# Fitting a helical minibinder to a Mut7-C RNAse domain-containing protein

A leucine on the face of a helix sits at the heart of this site, with other hydrophobic side chains beside it and an asparagine and a glutamate toward one end. The target is a bacterial Mut7-C RNAse domain-containing protein, and the design is a 73-residue minibinder. All structures and binding effects described here are computed, and none has been measured.

Target sequence: MSEGGKKFIADVMLGRLARWLRLFGYDTVYSSAAQDNEILVEALISRRVLLTRDVELAKTAGAVAYLVRANDLWGQLREVVAHFGLETRVKLAICPVCNGKIVPVRKQEIEGKVPRYTYLTHERFWRCENCGKIYWRGSHISLAEKDIKKFLGGADENFSDSSLGQSDN

Starting binder: NILEELYEEALELAREVIKMMKEFGIKPSDKIYYNVAHITVKITIKKFGATLSDEEIQNLIERVAAEIKEENQ

Computed backbone of the complex, before any changes:
């Protein structure tokens, strides 16, 4: 596991932001039970950037913290992505539910553990090593990628693309 | 003795946190010493897979907090 990637810890108000950062492949700890000054200690120990909307906590934490100013999810994501220079593609590396590592698994290992149609129409699967949730690149991922383009990319909608968003035609 | 192992490990981690706070210019205070002790004891207990009573946990926290405060006076 590389220590060179950006790692975050998010305060209680930033749970949805944390889930999306995980989806982009950024290790992001989140706990709804975390207390203000204890979260600063956790950020230091784990060498994480503390993402917070608490002005006083950010003042105390100085350079350890980043004060997230936007009120809404997409504004928050835009702000953080721009500030830290983050990539915004879905990576299937970090579990958005539990922050665990997601790894490829052989298709036969997950037979009977996903809907039958999904099993029959997909060849590549991934599983979270911590919580066991199974992932695949289906319409759910395509919808997430569409939201990314719409709200974070601001890209011109003039182009037509017949693939699942994984091709440059 | 598991309690002494936990204490020594948590204390070592707490010392590293205080060092990092100084590097970032964060001024230690009694509240910060307590918060550092609380988190480092919690992390250490989890790392060892230990099960302790609330009283044992609180005693470890107070011991770690007192020691790092004394060391940084």
């Amino acid at each position: 596991m590389s220590e060179g990637g950006k790692k975050f810890i998010a305060d209680v108000m930033l749970g949805r932001l944390a889930r999306w950062l995980r989806l982009f492949g950024y290790d992001t700890v989140y706990s709804s039970a975390a207390q203000d000054n204890e979260i600063l200690v956790e950020a230091l120990i784990s060498r994480r950037v503390l993402l917070t909307r608490d002005v006083e906590l950010a003042k105390t934490a100085g350079a350890v913290a980043y004060l997230v100013r936007a009120n809404d999810l997409w504004g928050q994501l835009r702000e953080v992505v721009a500030h830290f220079g983050l990539e915004t593609r879905v990576k299937l590396a970090i579990c958005p539910v539990c922050n665990g590592k997601i790894v490829p698994v052989r298709k036969q290992e997950i037979e009977g553990k996903v809907p039958r149609y999904t099993y029959l129409t997909h060849e590549r699967f991934w599983r979270c090593e911590n919580c066991g949730k199974i992932y695949w690149r289906g319409s759910h991922i395509s919808l997430a990628e569409k939201d990314i383009k719409k709200f974070l990319g601001g890209a011109d909608e003039n182009f037509s693309d017949s693939s699942l968003g994984q091709s440059d035609n | 003795n598991i309690l002494e192992e936990l204490y020594e490990e948590a204390l070592e981690l707490a010392r590293e946190v205080i060092k990092m706070m100084k590097e970032f210019g964060i001024k230690p205070s009694d509240k910060i010493y307590y918060n550092v002790a609380h988190i480092t004891v919690k992390i250490t207990i989890k790392k060892f897979g230990a099960t302790l009573s609330d009283e044992e946990i609180q005693n470890l926290i107070e011991r770690v907090a007192a020691e790092i405060k004394e060391e940084n006076q």

That leucine is the target's L44. From binder helix 1, M20, M21 and F24 gather around it, with F24 also reaching target A63 and V64, while V17 rests on target I45. In the binder's loop, I26 lies against target L40 and A61. On binder helix 2, N35 meets target N37 and E38, H38 hydrogen-bonds to target E38, and I39 covers target E38 and V41.

Each round mutates the current lead, which at first is the starting binder. Mutations always refer to the binder.

## Round 1: L13F+I26F

With L13F+I26F, predicted binding is far weaker. In the current lead, L13 on helix 1 only grazes target I45, while I26 sits against target L40 and A61. The variant cannot be placed reliably, so there are no new contacts to read. A rigid ring may be too bulky at either position, but the two effects cannot be separated. Both mutations are dropped.

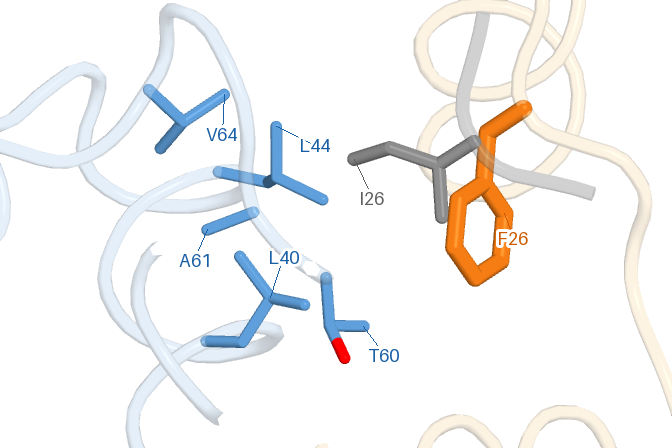
I26F laid onto the earlier design's pose, with the old side chain gray, the new one orange, and target L40, L44, T60, A61 and V64 blue. Dashes in these pictures mark polar contacts in a single prediction; the text goes by what most predictions agree on, which may be fewer bonds.

## Round 2: F24Y+I39V

F24Y+I39V comes out ahead in the prediction and becomes the current lead. On helix 1, Y24 keeps the phenylalanine's contacts with target L44, A63 and V64. On helix 2, V39 still covers target E38 and V41. Since the partners are unchanged, the contacts do not explain the gain. A hydroxyl might suit the edge of the patch, or a shorter side chain might let helix 2 settle better, but neither mutation can take the credit alone.

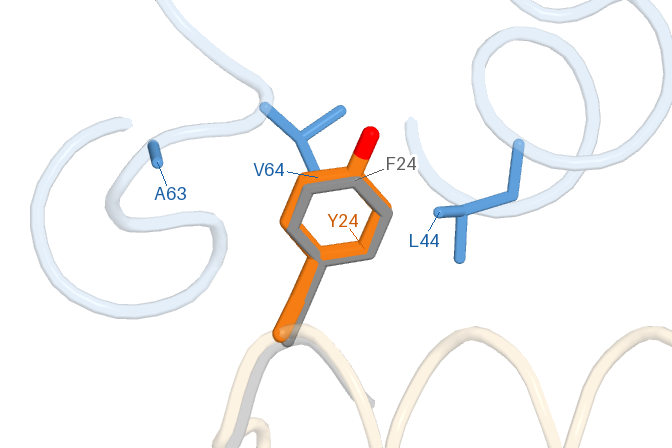
F24Y beside target L44, A63 and V64.

## Round 3: V36T

V36T leaves predicted affinity about the same. In the current lead, V36 on helix 2 presses against target V41, which the threonine only brushes. Threonine has valine's branched shape with a hydroxyl in place of a methyl, so this particular hydrophobic contact seems to contribute little. V36 stays.

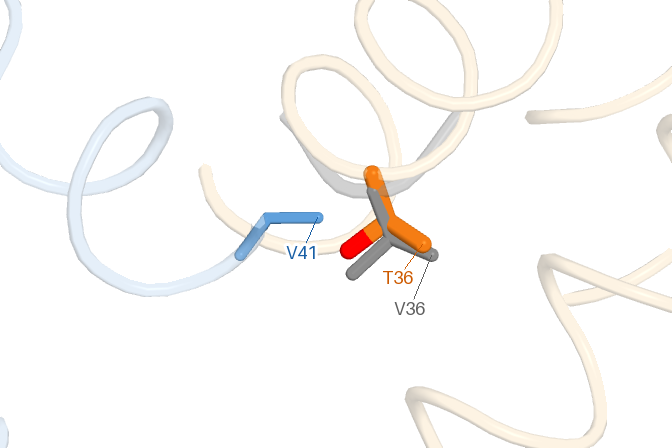
V36T next to target V41.

## Round 4: K31L

Computed binding hardly moves with K31L. The lysine, near the start of helix 2, makes glancing contact with target N37, and the leucine finds no lasting partner. A hydrophobic side chain generally helps when it has a surface to bury against, which this one appears to lack. The mutation is not kept.

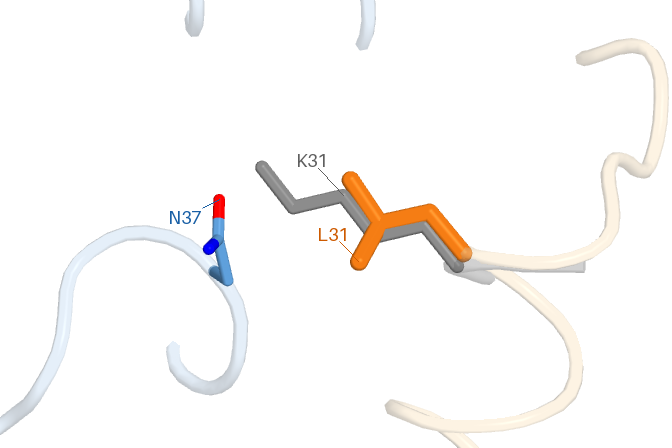
K31L shown with target N37.

## Round 5: V17F

V17F is expected to reduce affinity sharply. From helix 1, the valine nestles against target V41 and I45, whereas the phenylalanine variant has no dependable bound structure. Here the loss belongs to a single mutation. The likely reason is that the space between the helices fits a small branched side chain, and a ring pushes them apart despite being hydrophobic. The current lead keeps V17.

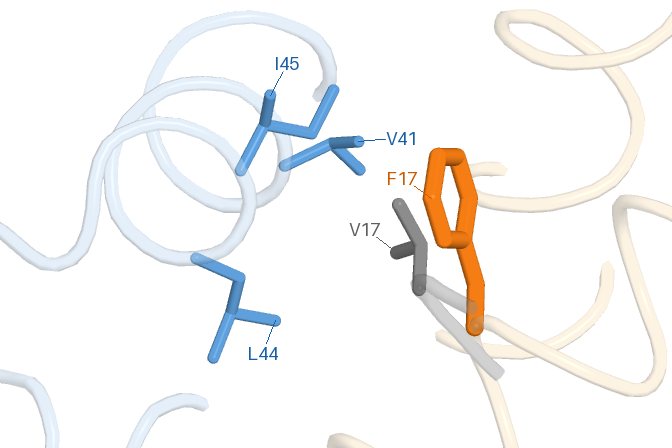
V17F with target V41, L44 and I45.

## Round 6: Y24K+N35Q

Y24K+N35Q comes out roughly level in the prediction. K24 retains the tyrosine's contacts with target L44 and V64, presumably through its methylene groups, but loses A63. In the current lead, N35 lies against target N37 and hydrogen-bonds to it, including to its backbone. The longer Q35 hydrogen-bonds to target D36 and N37 and leans on N37 and E38.

Both positions may be tolerant, or a gain at one may hide a loss at the other. Neither mutation is carried forward.

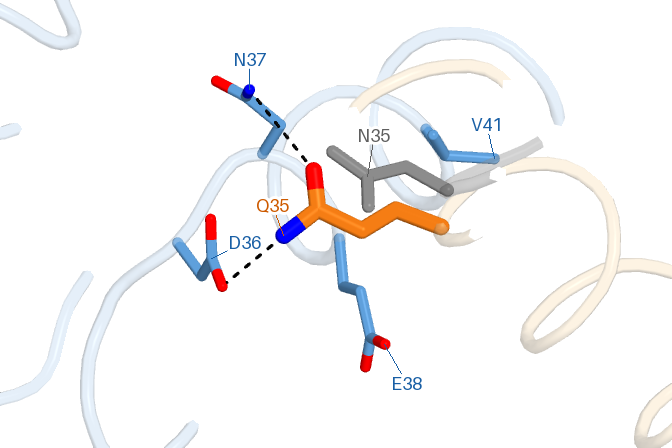
N35Q among target D36, N37, E38 and V41.

## Round 7: M20F+I26F

Computed binding goes down steeply with M20F+I26F, and the pair is discarded. Beforehand, M20 lies on target L44 and I26 on target L40 and A61. Afterward, no convincing complex emerges. Phenylalanine is less adaptable than methionine and larger than isoleucine, so crowding is plausible at both positions. I26F is shared with round 1, which makes it a suspect without isolating it.

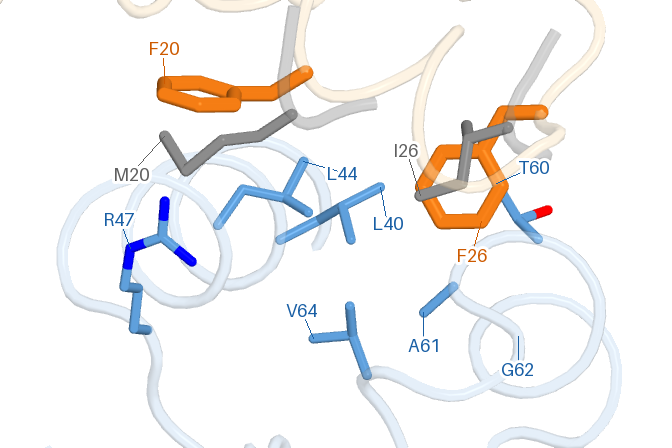
I26F and M20F with target L40, L44, R47, T60, A61, G62 and V64.

## Round 8: I26R+N35L

For I26R+N35L, predicted affinity is much lower. The pair replaces the isoleucine facing target L40 and A61 and the amide that hydrogen-bonds to target N37, and the variant's position on the target becomes uncertain. Putting a long, charged arginine against nonpolar side chains could well be costly, although the leucine at 35 may contribute too. The current lead stands.

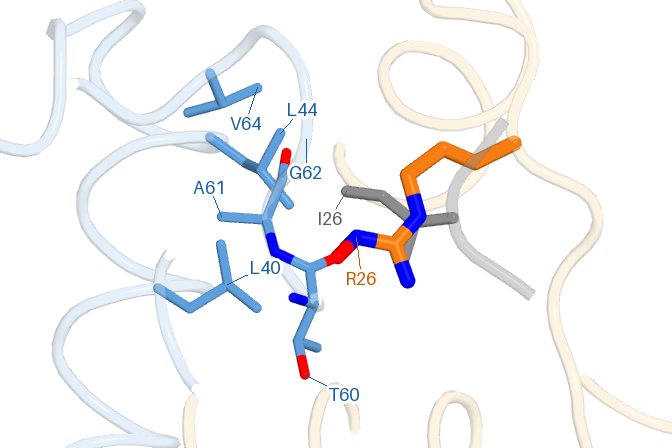
I26R near target L40, L44, T60, A61, G62 and V64.

## Round 9: V39T

Predicted binding is essentially unchanged by V39T. The valine touches target E38 and V41, while the threonine holds only V41. Farther along helix 2, I43 also loses its contact with target I45. That these losses cost so little suggests that a compact shape may matter more at position 39 than a fully nonpolar surface. V39 is retained.

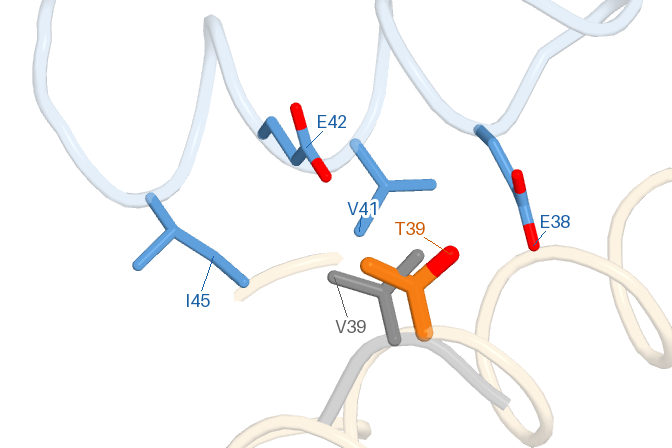
V39T with target E38, V41, E42 and I45.

## Round 10: N35A

N35A is expected to enhance affinity, and it joins F24Y and I39V in the current lead. The asparagine's hydrogen bonds to target N37 disappear, and the alanine instead tucks against target N37 and E38.

How can losing hydrogen bonds help? An amide must shed water to form them, so their net value can be small. Alanine avoids that cost and also favors a helix more than asparagine does. Small size may matter as well, since glutamine and leucine are good helix formers too and brought no gain, though each came with a second mutation.

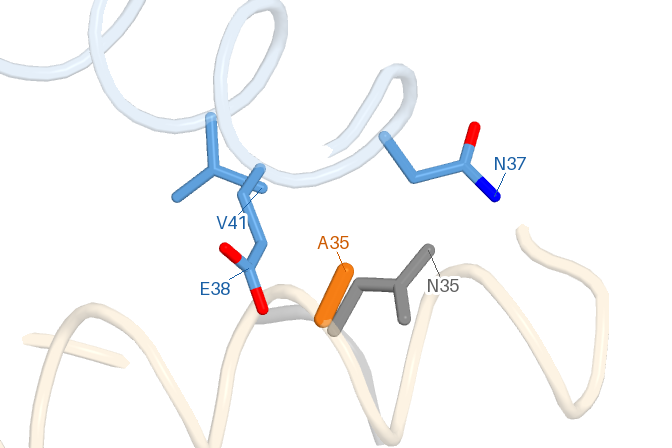
N35A facing target N37, E38 and V41.

## Round 11: V36T

V36T, now made alongside A35, again leaves computed binding about where it was. As in round 3, the valine's close contact with target V41 fades to a light touch. Shrinking the neighboring residue apparently has not made the binder more dependent on this contact. The current lead keeps its valine.

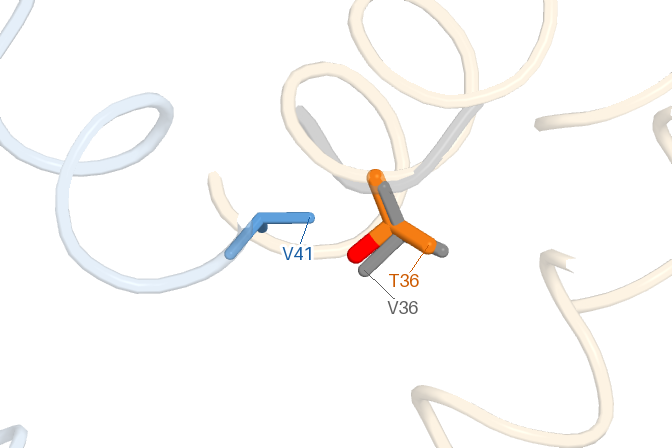
V36T and the target's V41.

## Round 12: I32L+H38Y

I32L+H38Y makes no clear difference to predicted affinity. On helix 2, I32 only skims target N37 and T60, whereas L32 settles against target N37 and L40. Y38 stays against target E38 but lacks the histidine's hydrogen bond, and binder A35 loses its own contact with E38. Better packing at one position may be offset by these losses, or both mutations may simply be mild. Neither is adopted.

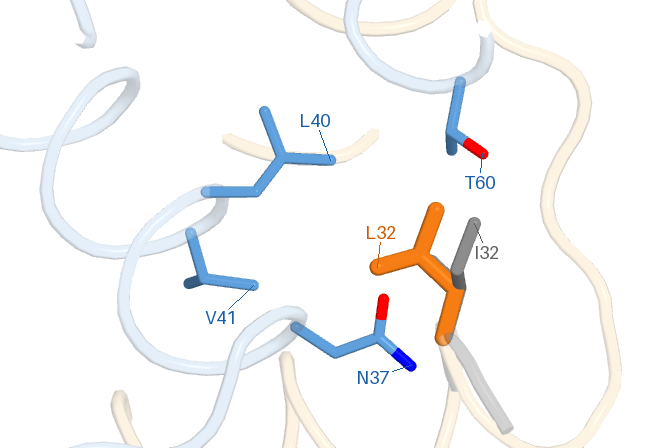
I32L with target N37, L40, V41 and T60.

## Round 13: M21R

M21R comes out behind in the prediction. The methionine on helix 1 lies snugly against target L44, which the arginine scarcely reaches. Binder I26 picks up a contact with L44, but that evidently does not compensate. A charged group is probably a poor substitute for a flexible, nonpolar chain over this leucine, and M21 stays.

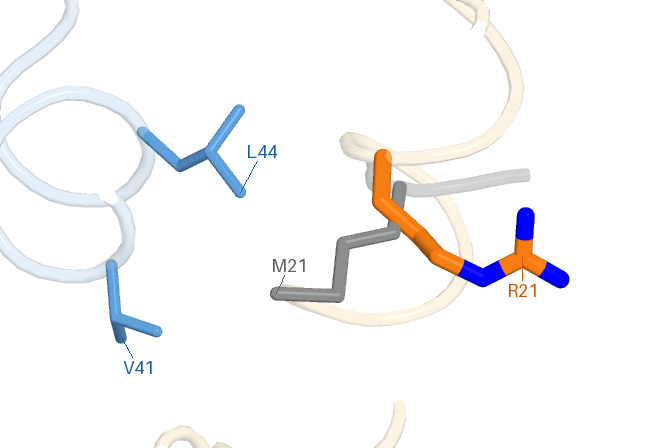
M21R beside target V41 and L44.

## Round 14: M20F+V36Y

Predicted binding is much weaker with M20F+V36Y. In the current lead, M20 contacts target L44 and V36 contacts target V41, but the variant yields no trustworthy arrangement. Position 36 accepted the similarly sized threonine, which does not mean it has room for tyrosine. M20F also featured in the large loss of round 7, so either ring, or both, could be responsible. The pair is dropped.

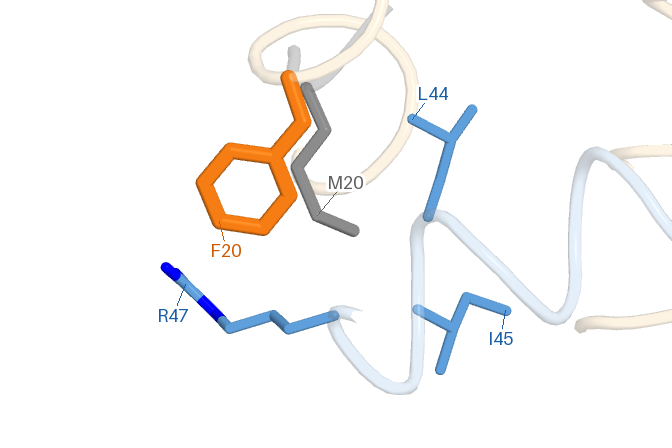
M20F with target L44, I45 and R47.

## Round 15: E8L

E8L is expected to have little effect on affinity. Neither glutamate nor leucine at this early position in helix 1 makes a sustained contact with the target. Even a large change in chemistry seems to matter little this far from the interface. The current lead is unchanged.

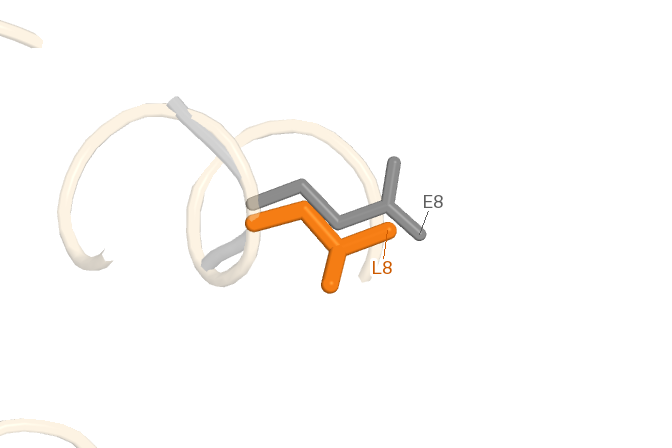
E8L, with no target residue close enough to be drawn.

## Round 16: L13M+K31D

With L13M+K31D, computed binding holds roughly steady. L13 has no persistent target contact in the current lead, and M13 just reaches target I45. D31 brushes target N37 much as the lysine did. The charge reversal has no evident effect, which fits a peripheral role for position 31, as round 4 also suggested. Neither mutation is kept.

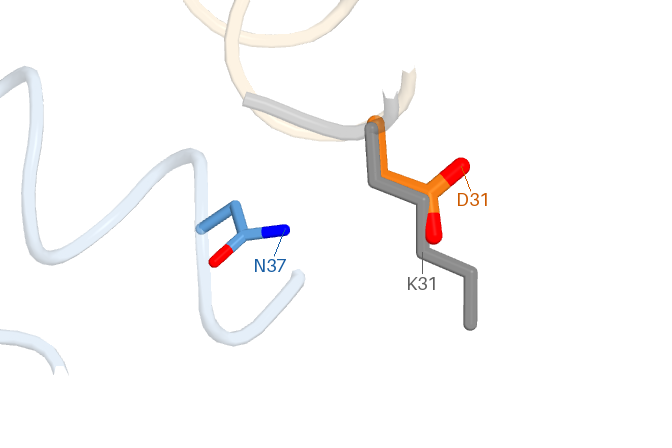
K31D near target N37.

## The final design

The best design overall is the one from round 10, carrying F24Y+N35A+I39V. Its predicted binding is far stronger than the starting binder's, and its interface is modelled with confidence.

Final binder: NILEELYEEALELAREVIKMMKEYGIKPSDKIYYAVAHVTVKITIKKFGATLSDEEIQNLIERVAAEIKEENQ

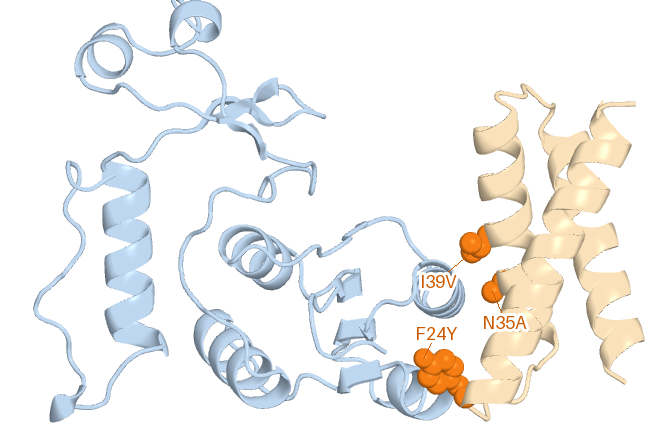
The whole final complex, with the target pale blue, the binder pale orange and the side chains that differ from the start as orange spheres.

## What this target wants from a binder

The predictions favor closely fitting nonpolar side chains over the target's V41, L44 and I45. On binder helix 1, that means a small branched V17 against target I45, with flexible M20 and M21 around target L44. Y24 covers target L44 and V64, although lysine's tolerance in a double mutant suggests a ring may not be essential. In the loop, the aliphatic I26 rests on target A61.

On binder helix 2, the predictions favor compact residues. Alanine at 35, against target N37 and E38, is the only gain traced to a single mutation. V36 and V39 meet target V41, and either can become threonine at little predicted cost. Binder I43 adds contact with target I45, and H38 hydrogen-bonds to target E38, a bond that may be dispensable.

The clearest things to avoid are phenylalanine at binder position 17 and arginine at 21. Phenylalanine at 20 or 26, arginine at 26 and tyrosine at 36 also look risky, though they, like L13F and N35L, appeared only in pairs. The mutations tried at peripheral positions 8 and 31 offer no predicted benefit. Across this site, the predictions favor a snug fit over added bulk.